# Design review: an antibody Fv against a UPF0033 domain-containing protein

Target, a UPF0033 domain-containing protein from Eubacteriales: MIDARGLSCPMPVVMVQKAVQNGTPATLEVLLDNPCSVENVTRFAHNSGYAVEVAPADEDEFRLTLRKQ

Starting Fv: VH: QVQLVESGGGVVQPGRSLRLSCAASGFTFSDHRMHWVRQAPGKGLEWVALIRAKGGEEYYSDSVKGRFTISRDNSKNTLYLQLKSLRPDDTAVYYCVGDRVRPTGPPEVHWGQGTLVTVSS VL: DIQMTQSPSSLSASIGDRVTITCRASRHIDRRLNWYQHKPGRAPKLLIYEARKLKAGVPSRFSGSGSGTDFTFTISSLQPEDFATYYCQQYVRDGSAFGGGTKVDIK

Folding the sequences together gives this model.
Amino acid sequence: MIDARGLSCPMPVVMVQKAVQNGTPATLEVLLDNPCSVENVTRFAHNSGYAVEVAPADEDEFRLTLRKQ
Amino acid sequence: QVQLVESGGGVVQPGRSLRLSCAASGFTFSDHRMHWVRQAPGKGLEWVALIRAKGGEEYYSDSVKGRFTISRDNSKNTLYLQLKSLRPDDTAVYYCVGDRVRPTGPPEVHWGQGTLVTVSS
Amino acid sequence: DIQMTQSPSSLSASIGDRVTITCRASRHIDRRLNWYQHKPGRAPKLLIYEARKLKAGVPSRFSGSGSGTDFTFTISSLQPEDFATYYCQQYVRDGSAFGGGTKVDIK
């Protein structure tokens, strides 16, 4: 679980990138509060062989589930 | 047919109070953050206040803090603004606005027609 | 409160002209910026969201750019229906702010 709420771009993607490089997890959950970050994390995940599911969390917050393909 | 219909505007003396209402229909009101936005004669748009979709958190511009109170009743699909200690520079058309940010794609944004508040001796 | 400085406050242009409007935020807002078109007697119309994304149904002559604090809105070739006042709007979880507006008039 990565909590990147309150962080400006590109910090959320940097955190996800480190987690993926550090063991290539089968699944990774990320909390975001910025559509810019949702877009960037999704692009990184797709380029890294992960499918992305996006669900609402709290108001204006999003939970991303990355699943290795 | 999304509708936001404001009411409660009128002419009042400085120092008095008014309560504005906004009736919502055609969308899921309880999923939308709600705002009041005003436009003084000959001026641009000014954000006034917001309330989160479920209530419980309200935020105000510096120009109205301590004088205005935003509230909502999700069971009645209605947004409110209580205006206290009114000043002549509060004279404006007051718009009800609802929005919902999506993880992807355009936000939902809905505007009302506005209600006129005139603060004058 | 975040302040939005929009310029110019007004401009005169002819049909076919390129129009450019700028907004500067007092703090870094990433791409949390909308562009609105407002005509008298009508509700403001959202044209561009997330600083750069064109809403479906909005003509491609409208565009936006920028991130952080400096943002630009462009009409590549002004049409008769584009004479209006344009506003940038920043939005964050706990507030919002509009730029002062840019009135685009026919020359």
């Amino acid at each position: 679980m990565i909590d990147a709420r309150g962080l400006s771009c590109p910090m959320p993607v940097v955190m996800v990138q480190k987690a993926v490089q550090n063991g290539t997890p089968a699944t990774l959950e990320v909390l975001l509060d910025n559509p810019c970050s949702v877009e960037n994390v999704t692009r990184f995940a797709h380029n890294s062989g992960y499918a992305v599911e996006v669900a609402p969390a709290d108001e204006d917050e999003f939970r991303l589930t990355l699943r290795k393909q | 047919q999304v509708q936001l219909v404001e009411s409660g505007g009128g002419v009042v003396q400085p120092g008095r109070s008014l309560r504005l209402s906004c009736a919502a229909s055609g969308f899921t009101f309880s999923d939308h953050r709600m705002h009041w936005v005003r436009q003084a004669p000959g001026k641009g748009l000014e954000w006034v206040a917001l309330i989160r979709a479920k209530g419980g958190e309200e935020y105000y511009s510096d120009s109205v803090k301590g004088r205005f109170t935003i509230s909502r009743d999700n069971s009645k699909n209605t947004l409110y603004l209580q205006l206290k200690s009114l000043r002549p520079d509060d004279t404006a058309v007051y718009y009800c606005v609802g929005d919902r940010v999506r993880p992807t794609g355009p936000p939902e944004v809905h505007w009302g027609q506005g209600t006129l508040v005139t603060v004058s001796s | 409160d975040i302040q939005m400085t929009q310029s110019p406050s007004s401009l005169s242009a002819s049909i076919g002209d390129r129009v450019t409007i700028t907004c500067r935020a007092s703090r870094h807002i990433d791409r949390r910026l909308n562009w609105y078109q407002h005509k008298p007697g009508r509700a403001p119309k959202l044209l561009i969201y997330e600083a750069r994304k064109l809403k479906a149904g909005v003509p491609s002559r409208f565009s936006g750019s920028g991130s952080g604090t400096d943002f630009t809105f462009t009409i590549s070739s002004l049409q008769p229906e584009d004479f209006a006042t344009y506003y940038c709007q920043q939005y964050v979880r706990d507030g919002s702010a509009f730029g002062g507006g840019t009135k685009v008039d026919i020359k």

Heavy- and light-chain residues carry the prefixes H: and L:, and target residues have none. Numbering is sequential along each chain. All structures, and all gains, losses and ties in binding, were computed rather than measured.

The site was largely acidic. H:R33, H:R52 and L:R93 formed salt bridges with the target stretch from D58 to E61, L:R32 paired with D33, and L:R31 and L:K53 met E39 on a helix. CDR-H3 lay against the nonpolar P35, V54 and F62.

## Step 1: L:R32Y

Predicted binding after L:R32Y was reduced relative to the starting parent sequence. This CDR-L1 arginine had bonded to both the carboxylate and backbone of D33 and rested against N34. The variant could not be placed reliably, plausibly because tyrosine cannot replace the salt bridge.

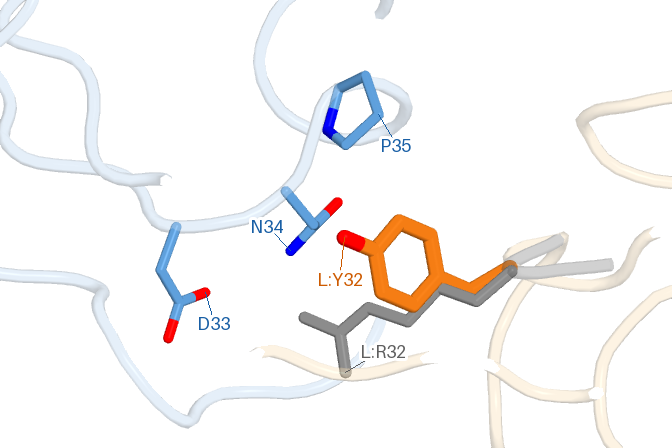
L:R32Y near D33, N34 and P35, with the old side chain gray, the new one orange and target residues blue. Throughout, dashed lines are the polar contacts of just the one model drawn; a bond that most other predictions lack is treated as absent in the text.

## Step 2: H:R52K, H:A53M, H:P103G, L:E50R

With H:R52K, H:A53M, H:P103G and L:E50R in place, modelled binding was weaker than for the parent sequence. H:R52 had paired with D58 and E59, the H:A53 backbone had bonded to E59, and H:P103 had covered V54 and F62. Reversing the charge of L:E50 beside E39 looked complementary, but no dependable pose emerged, and the effects could not be separated.

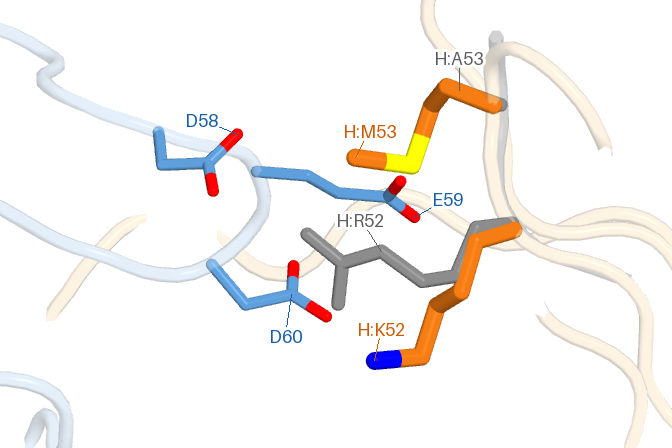
H:R52K and H:A53M laid onto the earlier pose, near D58, E59 and D60.

## Step 3: H:P103T, L:D30Y, L:R31S, L:E50Y

The H:P103T, L:D30Y, L:R31S and L:E50Y mutations reduced predicted affinity. In CDR-L1, L:D30 had hydrogen-bonded to N34 and L:R31 had paired with E39. Replacing these polar partners while adding two bulky rings may have spoiled the fit, though the new geometry was uncertain.

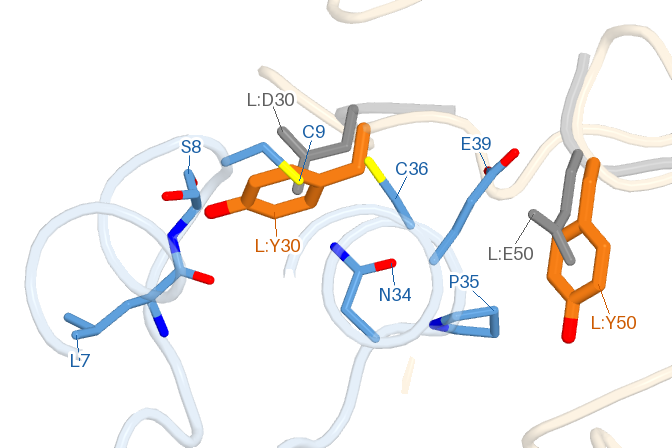
L:D30Y and L:E50Y laid onto the earlier pose, near S8, N34, P35 and E39.

## Step 4: L:K53H

For L:K53H, the computed verdict was an equivalent binder, and the parent sequence was kept. The CDR-L2 lysine had formed a salt bridge with E39, which histidine only grazed. That bridge alone therefore seemed dispensable.

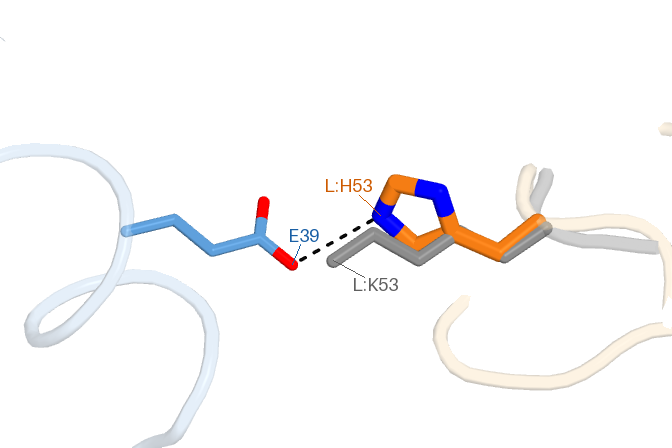
L:K53H beside target E39.

## Step 5: H:G105D, H:P107Y, L:R31N, L:R93K

After H:G105D, H:P107Y, L:R31N and L:R93K, predicted binding fell. The heavy-chain positions had made no lasting contact, whereas L:R31 and L:R93 had paired with E39 and E61. No clear pose resulted; losing a positive charge and adding a negative one may have suited the acidic site poorly.

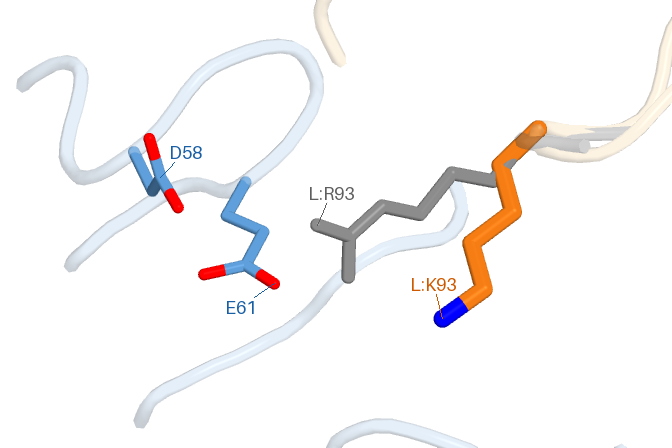
L:R93K laid onto the earlier pose, near D58 and E61.

## Step 6: H:G55R, H:V101I

With H:G55R and H:V101I in place, modelled binding was stronger, and this variant became the parent sequence. H:R55 formed a salt bridge with D58 where glycine had offered no steady contact, and H:R52 traded D58 for D60. The larger H:I101 kept P35 and also reached D60, while H:K54 gained hydrogen bonds to A57 and E59. Added charge, fuller packing or both could have been responsible.

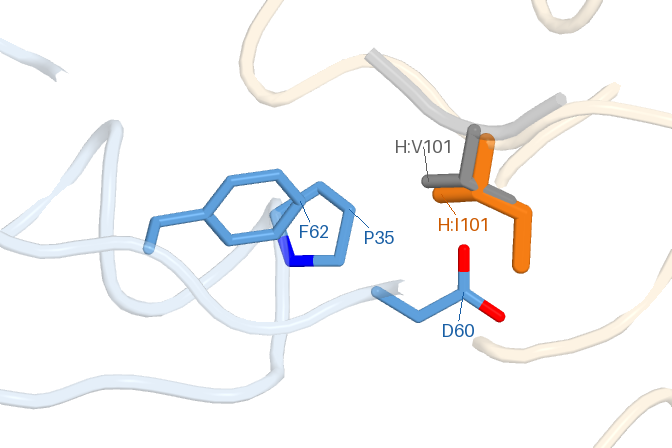
H:V101I near target P35, D60 and F62.

## Step 7: H:I101Q

The H:I101Q mutation lowered expected affinity. Glutamine stayed against D60 and made a backbone-to-backbone hydrogen bond with E59, but left P35. H:R52 and H:K54 lost hydrogen bonds, despite new salt bridges from H:R33 and H:R52. Nonpolar contact with P35 appeared worth keeping.

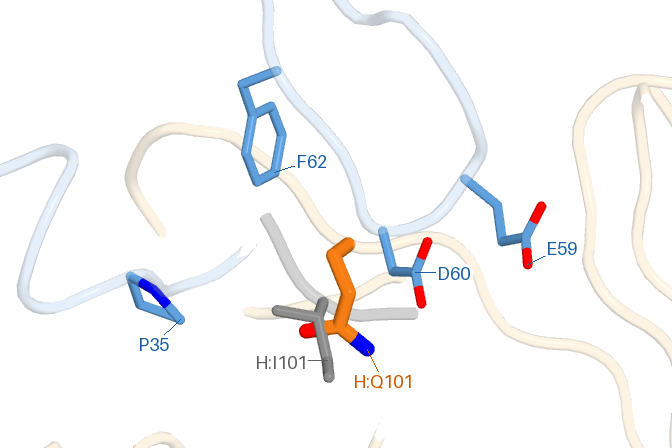
H:I101Q near target P35, E59, D60 and F62.

## Step 8: H:I101Y

For H:I101Y, the predicted verdict was a greatly impaired binder. Isoleucine had fitted against P35 and D60, whereas the tyrosine variant had no reliable placement. The ring was perhaps too large for that space.

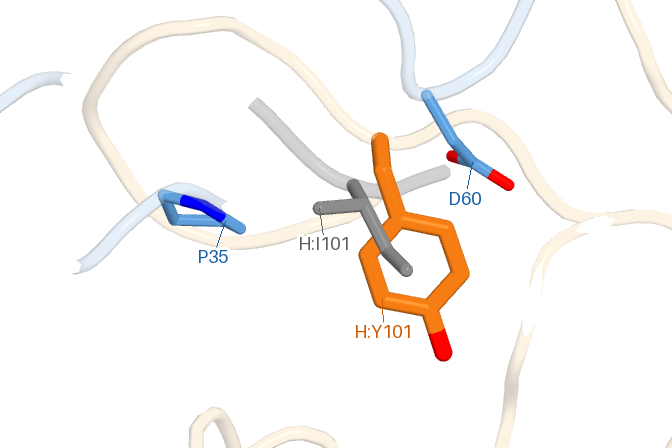
H:I101Y near target P35 and D60.

## Step 9: H:R52Y, H:K54G, H:I101M, H:P103T

Predicted binding after H:R52Y, H:K54G, H:I101M and H:P103T was sharply reduced. The set removed two positive CDR-H2 residues beside E59 and changed the CDR-H3 residues covering P35, V54 and F62. Disturbing both regions may explain why no convincing complex formed.

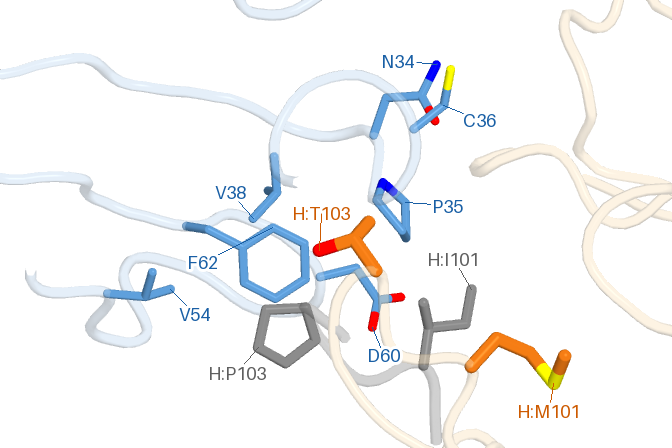
H:P103T and H:I101M laid onto the earlier pose, near P35, V54, D60 and F62.

## Step 10: H:I101D, H:R102T, L:D30S, L:E50L

With H:I101D, H:R102T, L:D30S and L:E50L in place, computed binding was far weaker than for the parent sequence. The pose was unresolved, but aspartate at H:101 would have brought negative charge toward P35 and D60. Serine also put at risk the hydrogen bonds from L:D30 to C9 and N34.

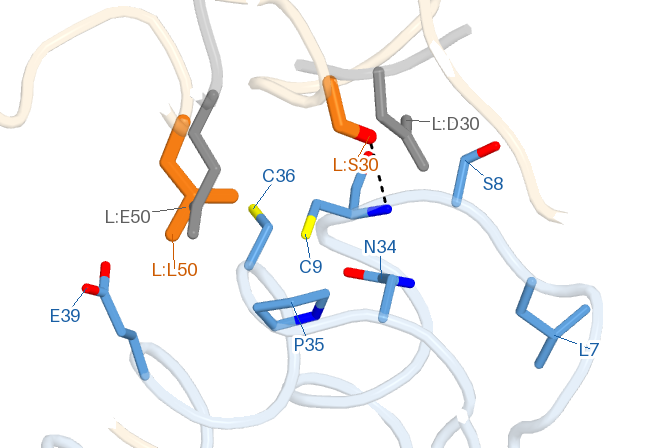
L:D30S and L:E50L near target S8, C9, N34 and E39.

## Step 11: L:R31K, L:R93M

The L:R31K and L:R93M mutations greatly reduced predicted affinity. In this parent sequence, L:R31 had rested on C36 and L:R93 had paired with D58 and E61. Methionine cannot form those salt bridges, but without a trustworthy pose or separate tests, neither mutation could be singled out.

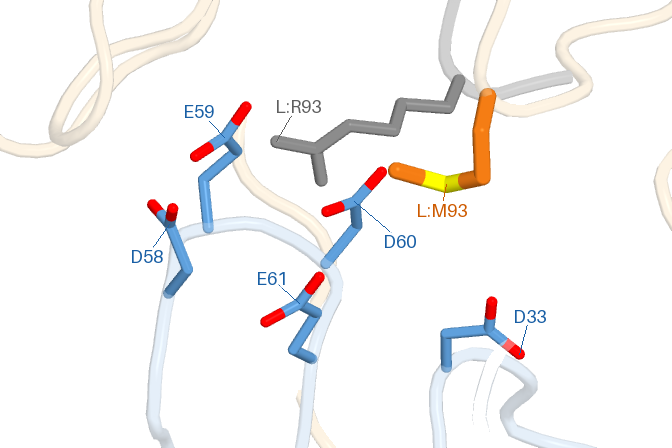
L:R93M near target D33 and D58 through E61.

## Step 12: H:A53Q, H:K54R, H:P103A, H:P107M

For H:A53Q, H:K54R, H:P103A and H:P107M, the computed verdict was an improved binder, which became the parent sequence. H:Q53 lay against E59 and hydrogen-bonded to D60, a suitable partner for an amide. H:R54 kept E59 but lost the bond to A57, and H:R55 gained contact with E59. The small H:A103 touched V38 instead of V54 while retaining F62. H:I101 left D60, and H:M107 made no lasting contact. No mutation could be credited individually.

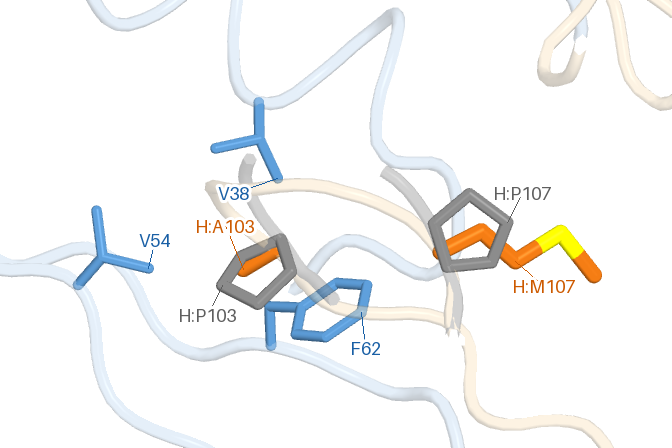
H:P103A and H:P107M, with target V38, V54 and F62.

## Step 13: H:R33G

After H:R33G, predicted binding declined. This CDR-H1 arginine had by then only brushed D60, and glycine made no steady contact. Although H:I101 gained a backbone hydrogen bond to D60, H:E57 now sat near E59 and H:D99 near D60. The arginine may have buffered repulsion between these acids.

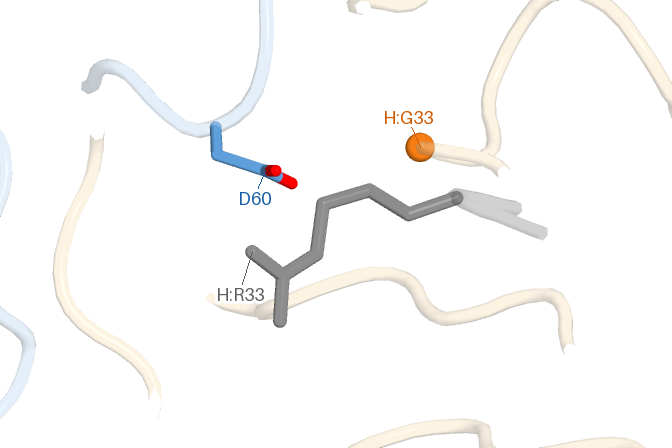
H:R33G near target D60.

## Step 14: H:R33Q, H:Q53L

With H:R33Q and H:Q53L in place, modelled binding was much weaker than for the parent sequence. The variant had no well-defined pose. Removing both a positive charge near D60 and the amide of H:Q53 probably left that acid poorly partnered.

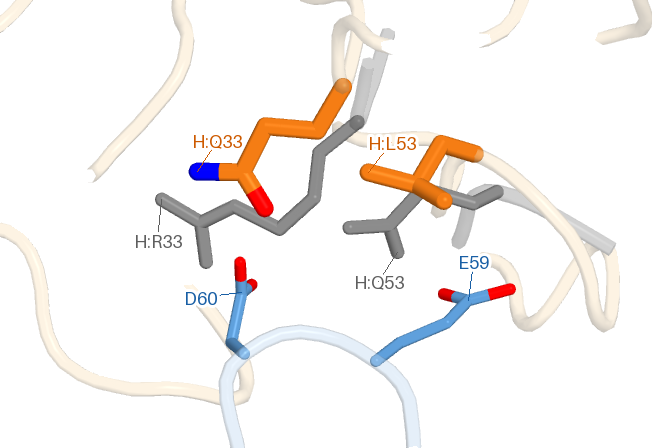
H:Q53L and H:R33Q near target E59 and D60.

## Step 15: L:K53Q, L:R93V

The L:K53Q and L:R93V mutations lowered expected affinity. Salt bridges to E39 and E61 disappeared, and neither neutral replacement held a contact. The earlier tolerance of L:K53H pointed toward L:R93V as the costlier change, without proving it.

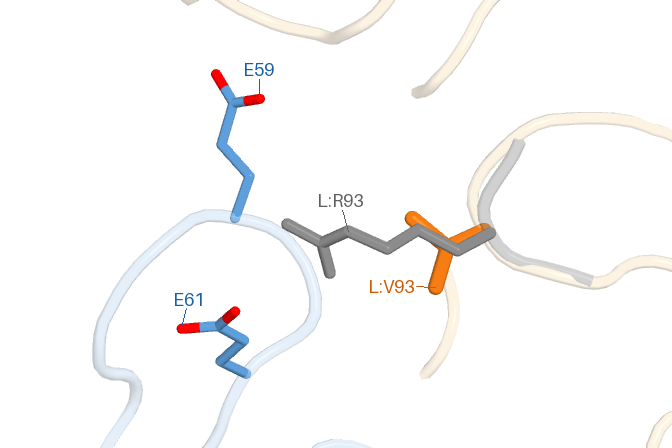
L:R93V near target E59 and E61.

## Step 16: H:D99Q

For H:D99Q, the predicted verdict was an improved binder, carried forward as the parent sequence. Neither residue at this CDR-H3 position steadily touched the target, yet H:R33 regained its salt bridge with D60 and L:E50 settled against P35. Removing a negative charge may have eased repulsion or freed H:R33 to engage the target.

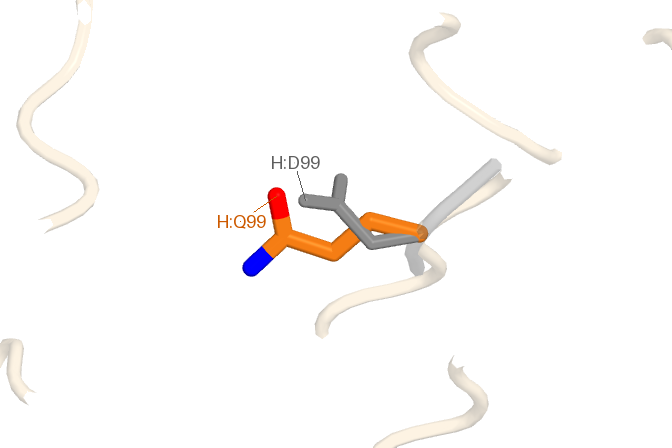
H:D99Q, with no target residue close enough to be drawn.

## Step 17: L:R93K

Predicted binding after L:R93K was essentially unchanged, and the parent sequence kept its CDR-L3 arginine. Lysine only skimmed E61 where arginine had formed a salt bridge, suggesting that nearby positive charge was sufficient.

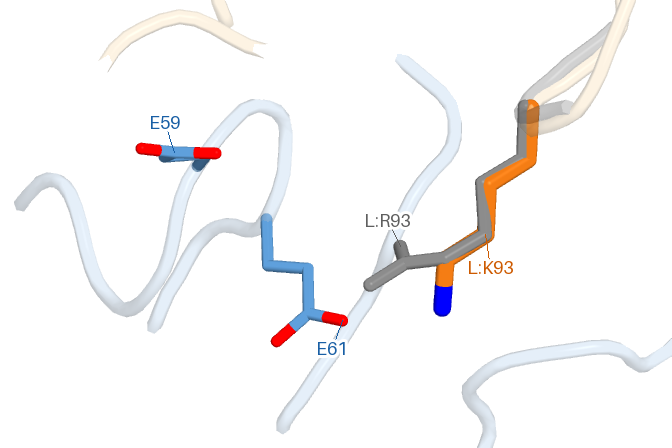
L:R93K near target E59 and E61.

## Step 18: H:R52Y

With H:R52Y in place, computed binding was weaker than for the parent sequence. Tyrosine still lay against E59 but lacked arginine's salt bridge and hydrogen bond to it. H:R55 switched from D58 to E61, H:R54 took up D58, and H:Q53 gained a backbone bond to E59, apparently without making up the loss.

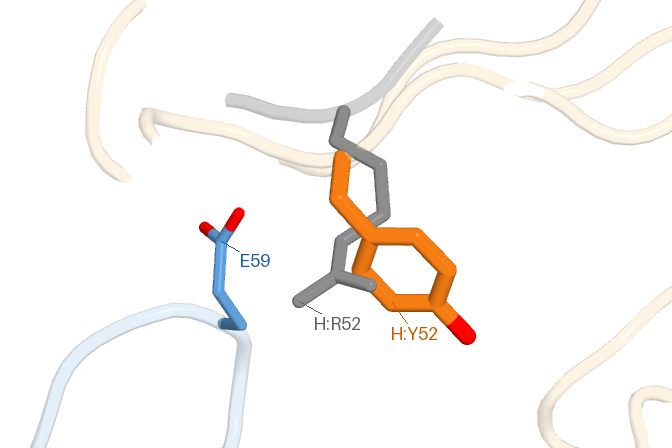
H:R52Y beside target E59.

## The resulting design

The best design came from step 16 and was predicted to bind far better than the start, with a confidently modelled interface. It carried H:A53Q, H:K54R, H:G55R, H:D99Q, H:V101I, H:P103A and H:P107M, with the light chain unchanged.

Final Fv: VH: QVQLVESGGGVVQPGRSLRLSCAASGFTFSDHRMHWVRQAPGKGLEWVALIRQRRGEEYYSDSVKGRFTISRDNSKNTLYLQLKSLRPDDTAVYYCVGQRIRATGPMEVHWGQGTLVTVSS VL: DIQMTQSPSSLSASIGDRVTITCRASRHIDRRLNWYQHKPGRAPKLLIYEARKLKAGVPSRFSGSGSGTDFTFTISSLQPEDFATYYCQQYVRDGSAFGGGTKVDIK

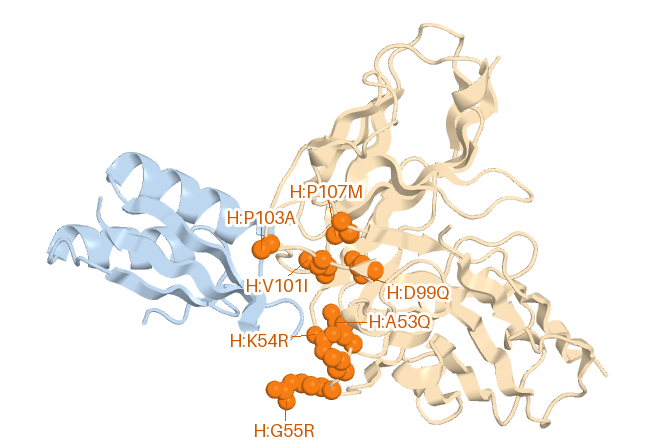
The final complex, with the target pale blue, the binder pale orange and side chains that differ from the start as orange spheres.

## What the predictions favored

The predictions favored positive charge and hydrogen-bond donors around target D58 to E61: arginines at H:33 and H:52, the H:Q53, H:R54 and H:R55 cluster, and arginine or lysine at L:93. Neutral glutamine was preferred to aspartate at H:99, even without direct contact.

On the nonpolar patch, a branched aliphatic residue at H:101 suited P35, and alanine at H:103 fitted against V38 and F62. In the light chain, arginine at L:32 suited D33. L:D30 and L:R31 contacted N34 and E39, respectively, but were never tested alone, while L:53 tolerated histidine.

The predictions argued against glutamine or tyrosine at H:101, tyrosine at H:52 or L:32, and stripping positive charge from around the acidic stretch.